Our target was a STAS domain-containing protein from a Gammaproteobacteria bacterium, and here is the sequence used: MSGIDDADCISAMNSQLSEGAVTRAEIVRTGEARYQVSGDLVFATVPALLQKAAPLLAQSRVVTLDLAAVGHCDSAGLALLLEWVATGASVGQRISFLNIPEALVGIARLSNAESLLPTA

We started from this 68-residue minibinder: SKEEKKKELEKEFEFWVERAIRTQKRLIKFYNEKGDKGMTEEVIYAFFILFILMLIEFQKELKEIEKQ

Predicted structure:
């Protein structure tokens, strides 16, 4: 346990976010096994989102990720969803997605990755 | 400066390629252990296309920085 780690993480996130031209990405718990993802899912935003999401998602064995509030997406967004699926597979979590944005559906279809994304 | 922006973009691109390779390996391992050859092949194909898309998006962003 160290009180310094939180301040250092916030400073690093702040520095990275000030460089981006895109908005931020956020994840919050909205229910017992429900989480809402919001903002843009692009190269600049996803690393911080992964760090924030890890302790939140570890709280549940069944995880439903609601993407209705997601805005702009690129291939990093698809990589993020697949990373969450892979992490869940490693630890025995069941990951499901709600309201996958049309932009990500398009990228998944182009990549033939739709079958890799569990939907609720 | 343009040079600093390009270096940051390169770092972001390298980060995502490295992470996507790890994700691919984990999914391949998962489906191989389940004996699901069909899903294993889908993972391999999907990530090859994903890497191509990442490269295209990276090159597009580099060109946008040069326009500034």
């Amino acid at each position: 346990m160290s009180g310094i780690d939180d301040a250092d993480c916030i400073s690093a996130m702040n520095s990275q976010l000030s460089e981006g031209a895109v908005t931020r990405a956020e994840i919050v718990r909205t229910g017992e096994a429900r989480y809402q993802v919001s903002g843009d899912l692009v190269f600049a935003t996803v690393p911080a989102l992964l760090q924030k999401a890890a302790p939140l998602l570890a709280q549940s064995r069944v995880v439903t990720l609601d993407l209705a509030a997601v805005g702009h997406c690129d291939s990093a967004g698809l990589a993020l969803l697949l990373e969450w699926v892979a992490t869940g597979a490693s630890v025995g979590q069941r990951i499901s997605f709600l309201n996958i944005p049309e932009a990500l559906v398009g990228i998944a279809r182009l990549s033939n990755a739709e079958s890799l994304l569990p939907t609720a | 400066s343009k040079e600093e922006k390009k270096k940051e973009l390169e770092k972001e691109f390298e980060f995502w390629v490295e992470r996507a390779i790890r994700t691919q390996k984990r999914l391949i391992k998962f489906y191989n252990e389940k004996g699901d050859k069909g899903m294993t092949e889908e993972v391999i194909y999907a990530f090859f296309i994903l890497f191509i898309l990442m490269l295209i998006e990276f090159q597009k962003e580099l060109k946008e920085i040069e326009k500034q």

The site was mostly helical, and two binder helices lay across it. Helix 1 ran from the target's F43 and P47 past E83 to A89. Helix 2 covered the target's S75, L78 and L82 and the stretch from L110 to L116, with the loop residue D74 nearby.

All the structures and binding effects you will meet here were predicted, and none were measured. Each mutant was built on, and compared with, the best design so far, which I'll call the reference.

## Mutant 1: E42Y

We began with E42Y, which appeared in the model to impair binding. The binder's E42 had hydrogen-bonded to the target's S115. Tyrosine instead bonded to the backbone of N112 and lay against N112, S115 and L116. But farther along helix 2, the binder's L53 left the target's L110, and E57 lost its hydrogen bonds to S75. Perhaps making room for the ring disturbed the rest of the helix. We kept the starting design.

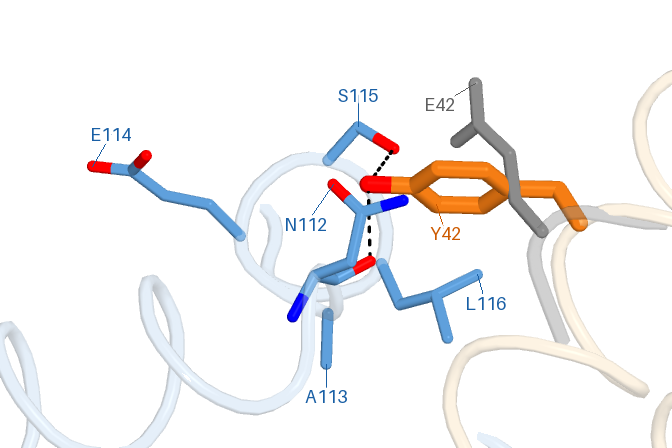
E42Y beside the target's N112, S115 and L116, with the old side chain in gray, the new one in orange and target residues in blue. Dashes in these pictures mark polar contacts in a single prediction; the description keeps to bonds found in a majority of the models.

## Mutant 2: E57D

Next came E57D, predicted to bind far more tightly than the reference. Aspartate kept the helix 2 hydrogen bonds to the side chain and backbone of the target's S75, and now also rested against D74. On helix 1, E12 and F13 gained contact with the target's F43, while W16 lost its bond to that residue's backbone.

Notice that the negative charge still sat near the target's D74, so we cannot simply credit the removal of a repulsion. My inference is that the shorter side chain let the binder settle closer at this end. E57D became the reference.

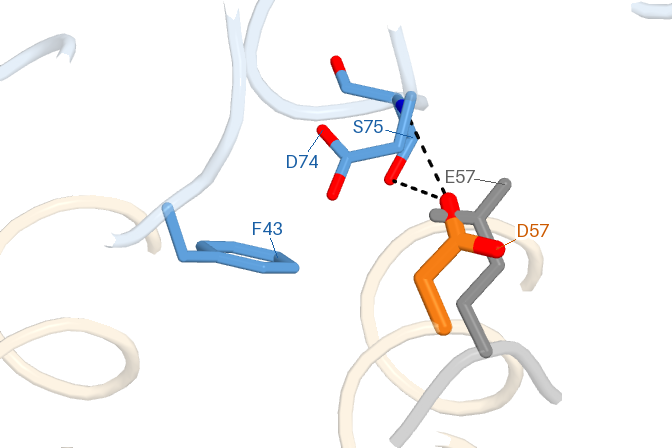
E57D with the target's F43, D74 and S75.

## Mutant 3: L50A

In silico, the affinity of L50A fell far below that of the reference. From the middle of helix 2, the binder's leucine had reached the target's S75, L78 and A79, whereas alanine only grazed S111. The binder's R19 and T23 also stopped packing against the target's E83. Trimming a leucine to a methyl group probably left a hollow in the hydrophobic center of the interface, and leucine stayed.

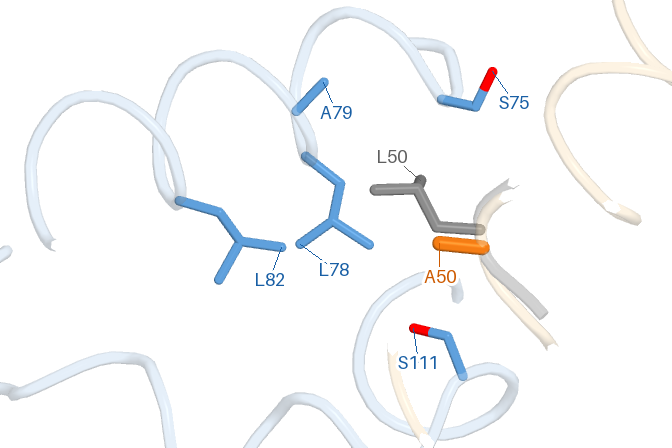
L50A among the target's S75, L78, A79, L82 and S111.

## Mutant 4: F13V+R26W

When F13V+R26W was modeled, it appeared to weaken binding. Both positions lay on helix 1, and valine still touched the target's F43, as phenylalanine had. The binder's R26 had formed a salt bridge with the target's E83 and a hydrogen bond to T87. Tryptophan gave these up and spread over A86, A89 and S90, and the binder's T23 lost hold of E83 too. Either the missing polar bonds or the smaller residue at 13 could have been responsible. Neither mutation was kept.

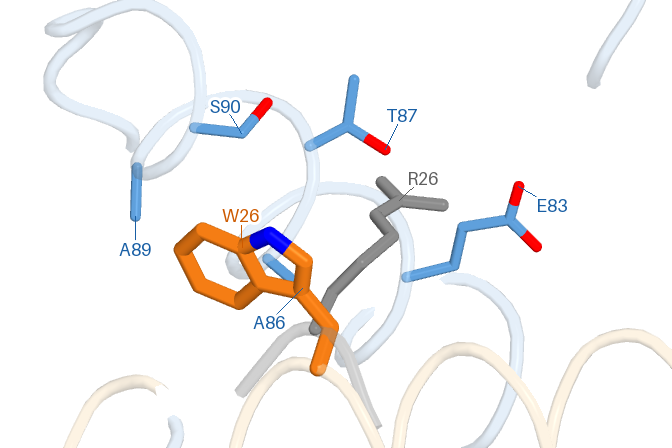
R26W with the target's E83, A86, T87, A89 and S90.

## Mutant 5: R26H+L53H

R26H+L53H was expected to be a much looser binder than the reference. Histidine at 26, shorter than arginine and usually neutral, touched the target's S90 but reached neither E83 nor T87. On helix 2, L53 had lightly brushed the target's S75, I107, L110 and S111, and its replacement leaned on I107. The binder's T23 also lost its contact with L82 and its bond to E83. A polar ring may have been unwelcome in those largely greasy surroundings, though we cannot separate that from losing the arginine. The reference stood.

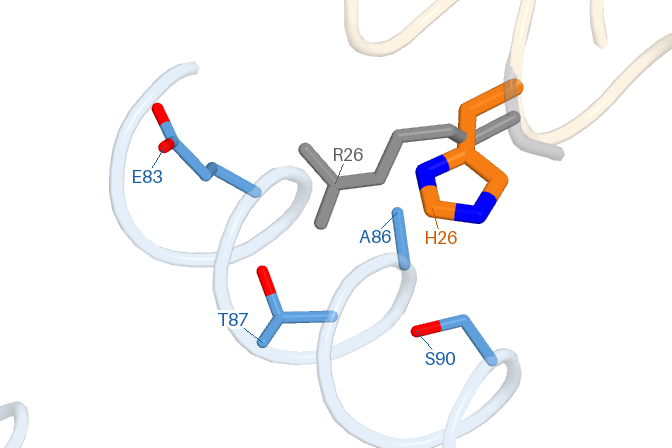
R26H with the target's E83, A86, T87 and S90.

## Mutant 6: E8L

For E8L, computed affinity was on par with the reference. Neither glutamate nor leucine at this early position on helix 1 made any lasting contact with the target, so the swap presumably had little to act on. We left it behind.

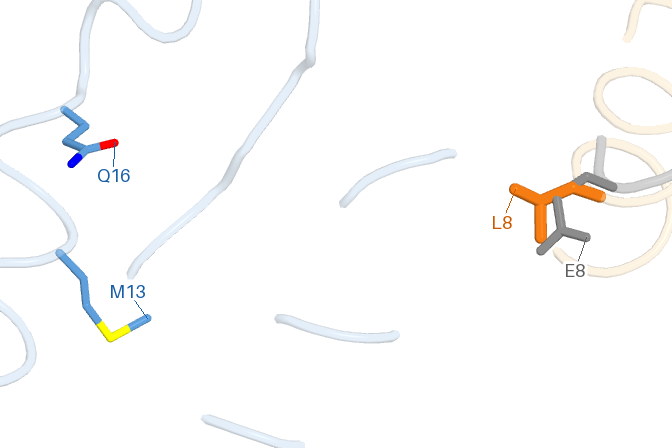
E8L with the target's M13 and Q16.

## Mutant 7: F13M

With F13M, the model suggested impaired binding. Methionine still met the target's F43, and the binder's D57 picked up a contact there as well, so the contacts alone did not explain the decline. A flat, rigid ring may suit F43 better than a flexible chain does. That would fit the earlier valine mutant too, although it carried a second mutation. Phenylalanine remained.

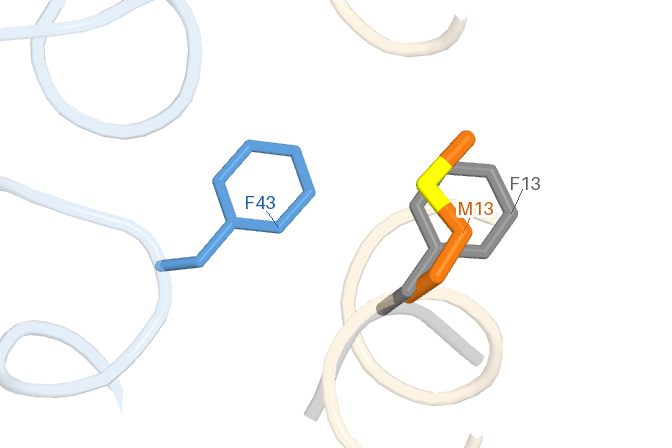
F13M next to the target's F43.

## Mutant 8: F30Y+Y45I

F30Y+Y45I was predicted to be indistinguishable from the reference. On helix 1, tyrosine covered the target's A89 just as phenylalanine had. On helix 2, isoleucine only skimmed S111 and N112, where Y45 had rested on N112. The binder's W16 also gained contact with E83. Both mutated positions seemed to be tolerant ones at the rim, and the pair was not carried forward.

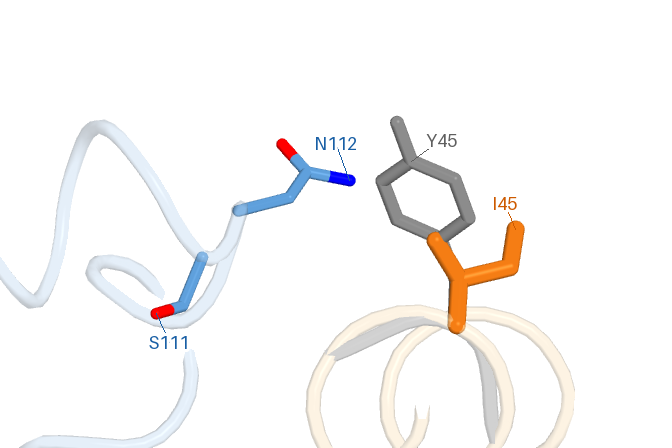
Y45I with the target's S111 and N112.

## Mutant 9: E12S

In silico, E12S matched the reference in affinity. The helix 1 glutamate had lain against the target's F43 and A44. Serine let go of A44, stayed on F43 and hydrogen-bonded to its backbone, while the binder's W16 again reached E83. The gains and the loss may have canceled, so a new hydrogen bond was no guarantee of progress. We kept E12.

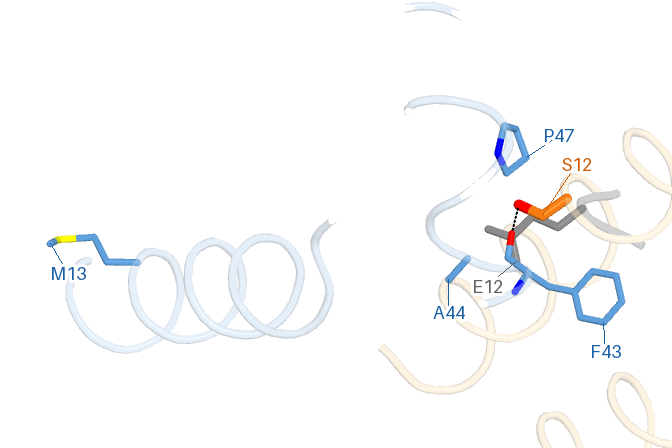
E12S with the target's F43, A44 and P47.

## Mutant 10: A46S+F58Y

Modeling A46S+F58Y, both on helix 2, appeared to leave binding about where it was. Serine kept alanine's contact with the target's A113 and added hydrogen bonds to the backbone of S111 and N112. Tyrosine, like F58, hardly reached the target's F43, and the binder's L50 slipped off S75. A hydroxyl must shed water to bond at an interface, which may be why the new bonds bought so little. The reference was unchanged.

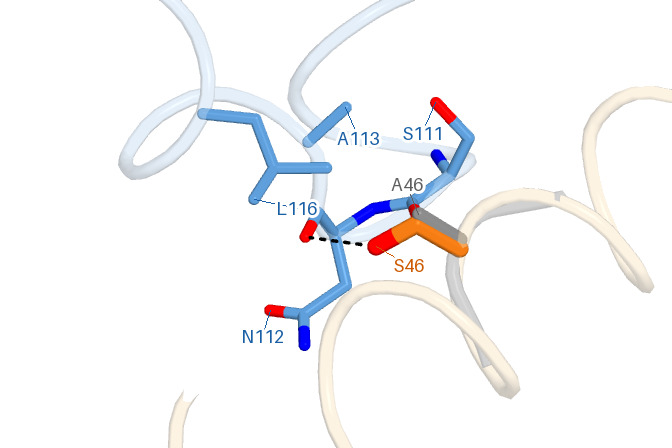
A46S with the target's S111, N112, A113 and L116.

## Mutant 11: T23A+M54L

T23A+M54L was predicted to bind more tightly than the reference. On helix 1, T23 had touched the target's L82 and hydrogen-bonded to E83, while alanine made only glancing contact with L82, E83 and A86. On helix 2, leucine took over methionine's contacts with F43 and S75.

Now look at the neighbors. The binder's R22 replaced R26 in a salt bridge with the target's E83, and R19 kept its own bridge while losing its packing there. The binder's F15 reached the target's L50 and D57 reached F43, though the binder's L50 left S75. Alanine favors helices and leucine is less floppy than methionine, so either might have helped the binder reseat itself. We carried both into the new reference.

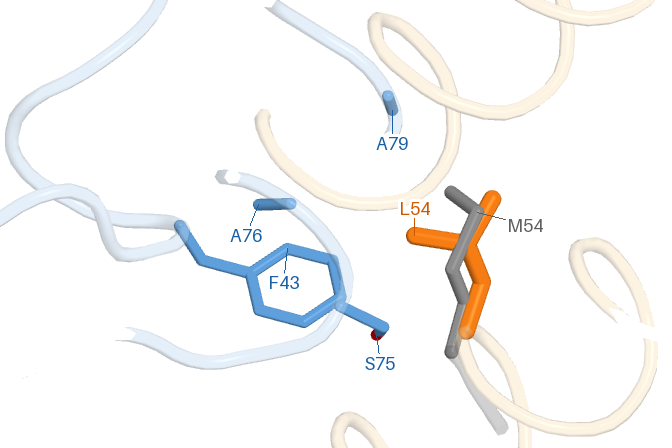
M54L with the target's F43, S75, A76 and A79.

## Mutant 12: R19M

The computed affinity of R19M declined relative to that reference. Methionine on helix 1 could lie against the target's A79 and E83, but had no charge to sustain arginine's salt bridge. The binder's R22 lost its bridge as well, and E12 came off F43. R26 regained its bridge to E83, apparently without making up the difference. I take this to mean that a positive charge was useful at position 19, and arginine stayed.

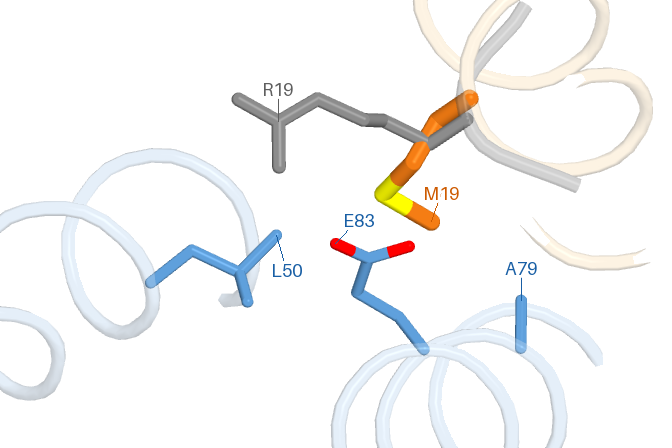
R19M with the target's L50, A79 and E83.

## Mutant 13: Y45R

In the model, Y45R appeared to leave binding unaffected. In this reference the helix 2 tyrosine only brushed the target's S111, and arginine did the same. Along with the earlier isoleucine, that suggested the target cared little about this side chain. We did not adopt it.

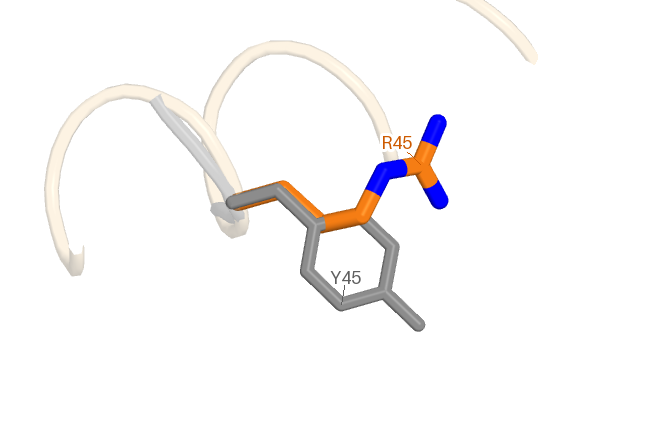
Y45R, with no target residue near enough to be drawn.

## Mutant 14: R19M+R26K

R19M+R26K was predicted to be looser than the reference. Lysine preserved the contacts of the binder's R26 with the target's A86, T87 and S90, and added a salt bridge to E83. Methionine again touched E83 without pairing with its charge. The binder's R22 lost its bridge, E12 left F43, and F15 left the target's L50. Since R19M had also fallen short alone, it was the likelier cause, and lysine did not rescue it. We kept both arginines.

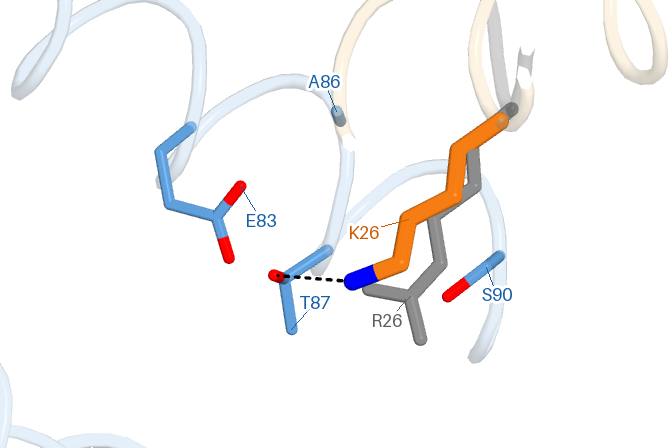
R26K with the target's E83, A86, T87 and S90.

## Mutant 15: W16A

In silico, the affinity of W16A improved over the reference. This helix 1 tryptophan had spanned the target's F43, V46, P47, A76, A79 and L80, and alanine retained only F43. Yet the binder's L9 now reached F43, R19 packed against E83 again, and D57 returned to D74. The bulky ring may have been propping the two proteins apart, which reminds us that touching a lot of surface is different from fitting it. W16A joined the reference.

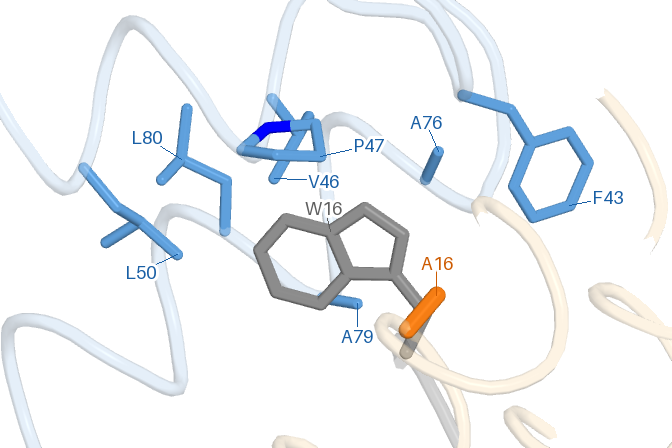
W16A with the target's F43, V46, P47, A76, A79 and L80.

## Mutant 16: L9F+L27V

For L9F+L27V, the model pointed to greatly impaired binding. Both helix 1 positions kept their partners, the target's F43 for residue 9 and A86 for residue 27. The losses came on helix 2, where L53 left the target's L110, D57 stopped packing on D74, and F58 left F43. Phenylalanine may have crowded that end of the site, or valine, shorter and less comfortable in a helix, may have shifted the binder. We could not tell which, and kept neither.

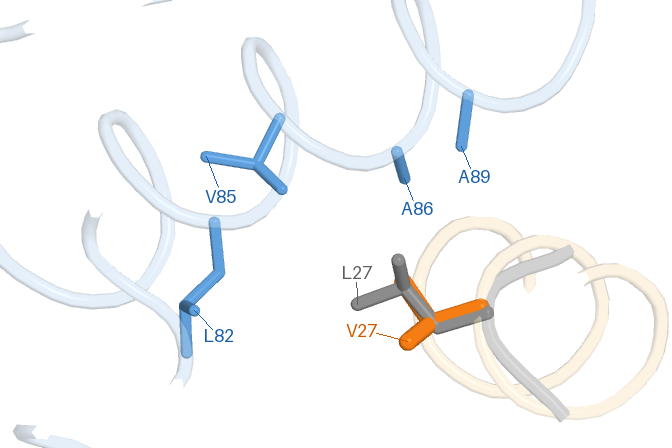
L27V with the target's L82, V85, A86 and A89.

## What the target wanted

The best design was therefore W16A+T23A+M54L+E57D. It was predicted to bind far better than the start, with a confidently modeled interface.

Here is its sequence: SKEEKKKELEKEFEFAVERAIRAQKRLIKFYNEKGDKGMTEEVIYAFFILFILLLIDFQKELKEIEKQ

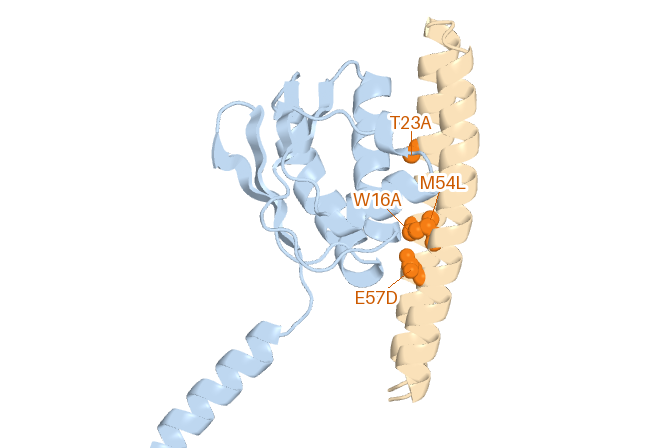
The final complex, with the target in pale blue, the binder in pale orange and the side chains that differ from the start as orange spheres.

So what did the predictions favor? They favored a full-sized hydrophobic residue at binder position 50, against the target's L78 and A79, flanked by F47 on L82 and L53 on L110. Around the target's F43, they favored a close, largely nonpolar cluster of L9, F13, L54 and F58, with a small alanine at 16.

Among the polar positions, they favored a short aspartate at 57 bonding to the target's S75, and glutamate over tyrosine at 42, beside S115. The target's E83 was best met by positive charge, from R19 supported by R22, while R26 bonded to T87. Alanine at 23 was favored only as tested, together with leucine at 54. Positions 8, 12, 30, 45, 46 and 58 tolerated the substitutions we saw.

The predictions argued against hollowing out position 50, removing the charge at 19, giving up the ring at 13, or leaving a tryptophan at 16. They also counseled caution over rings at 9 and 26, histidine at 53 and valine at 27, though those appeared only in double mutants. Throughout, the models seemed to reward how well the two helices sat on the target more than how much any one side chain touched.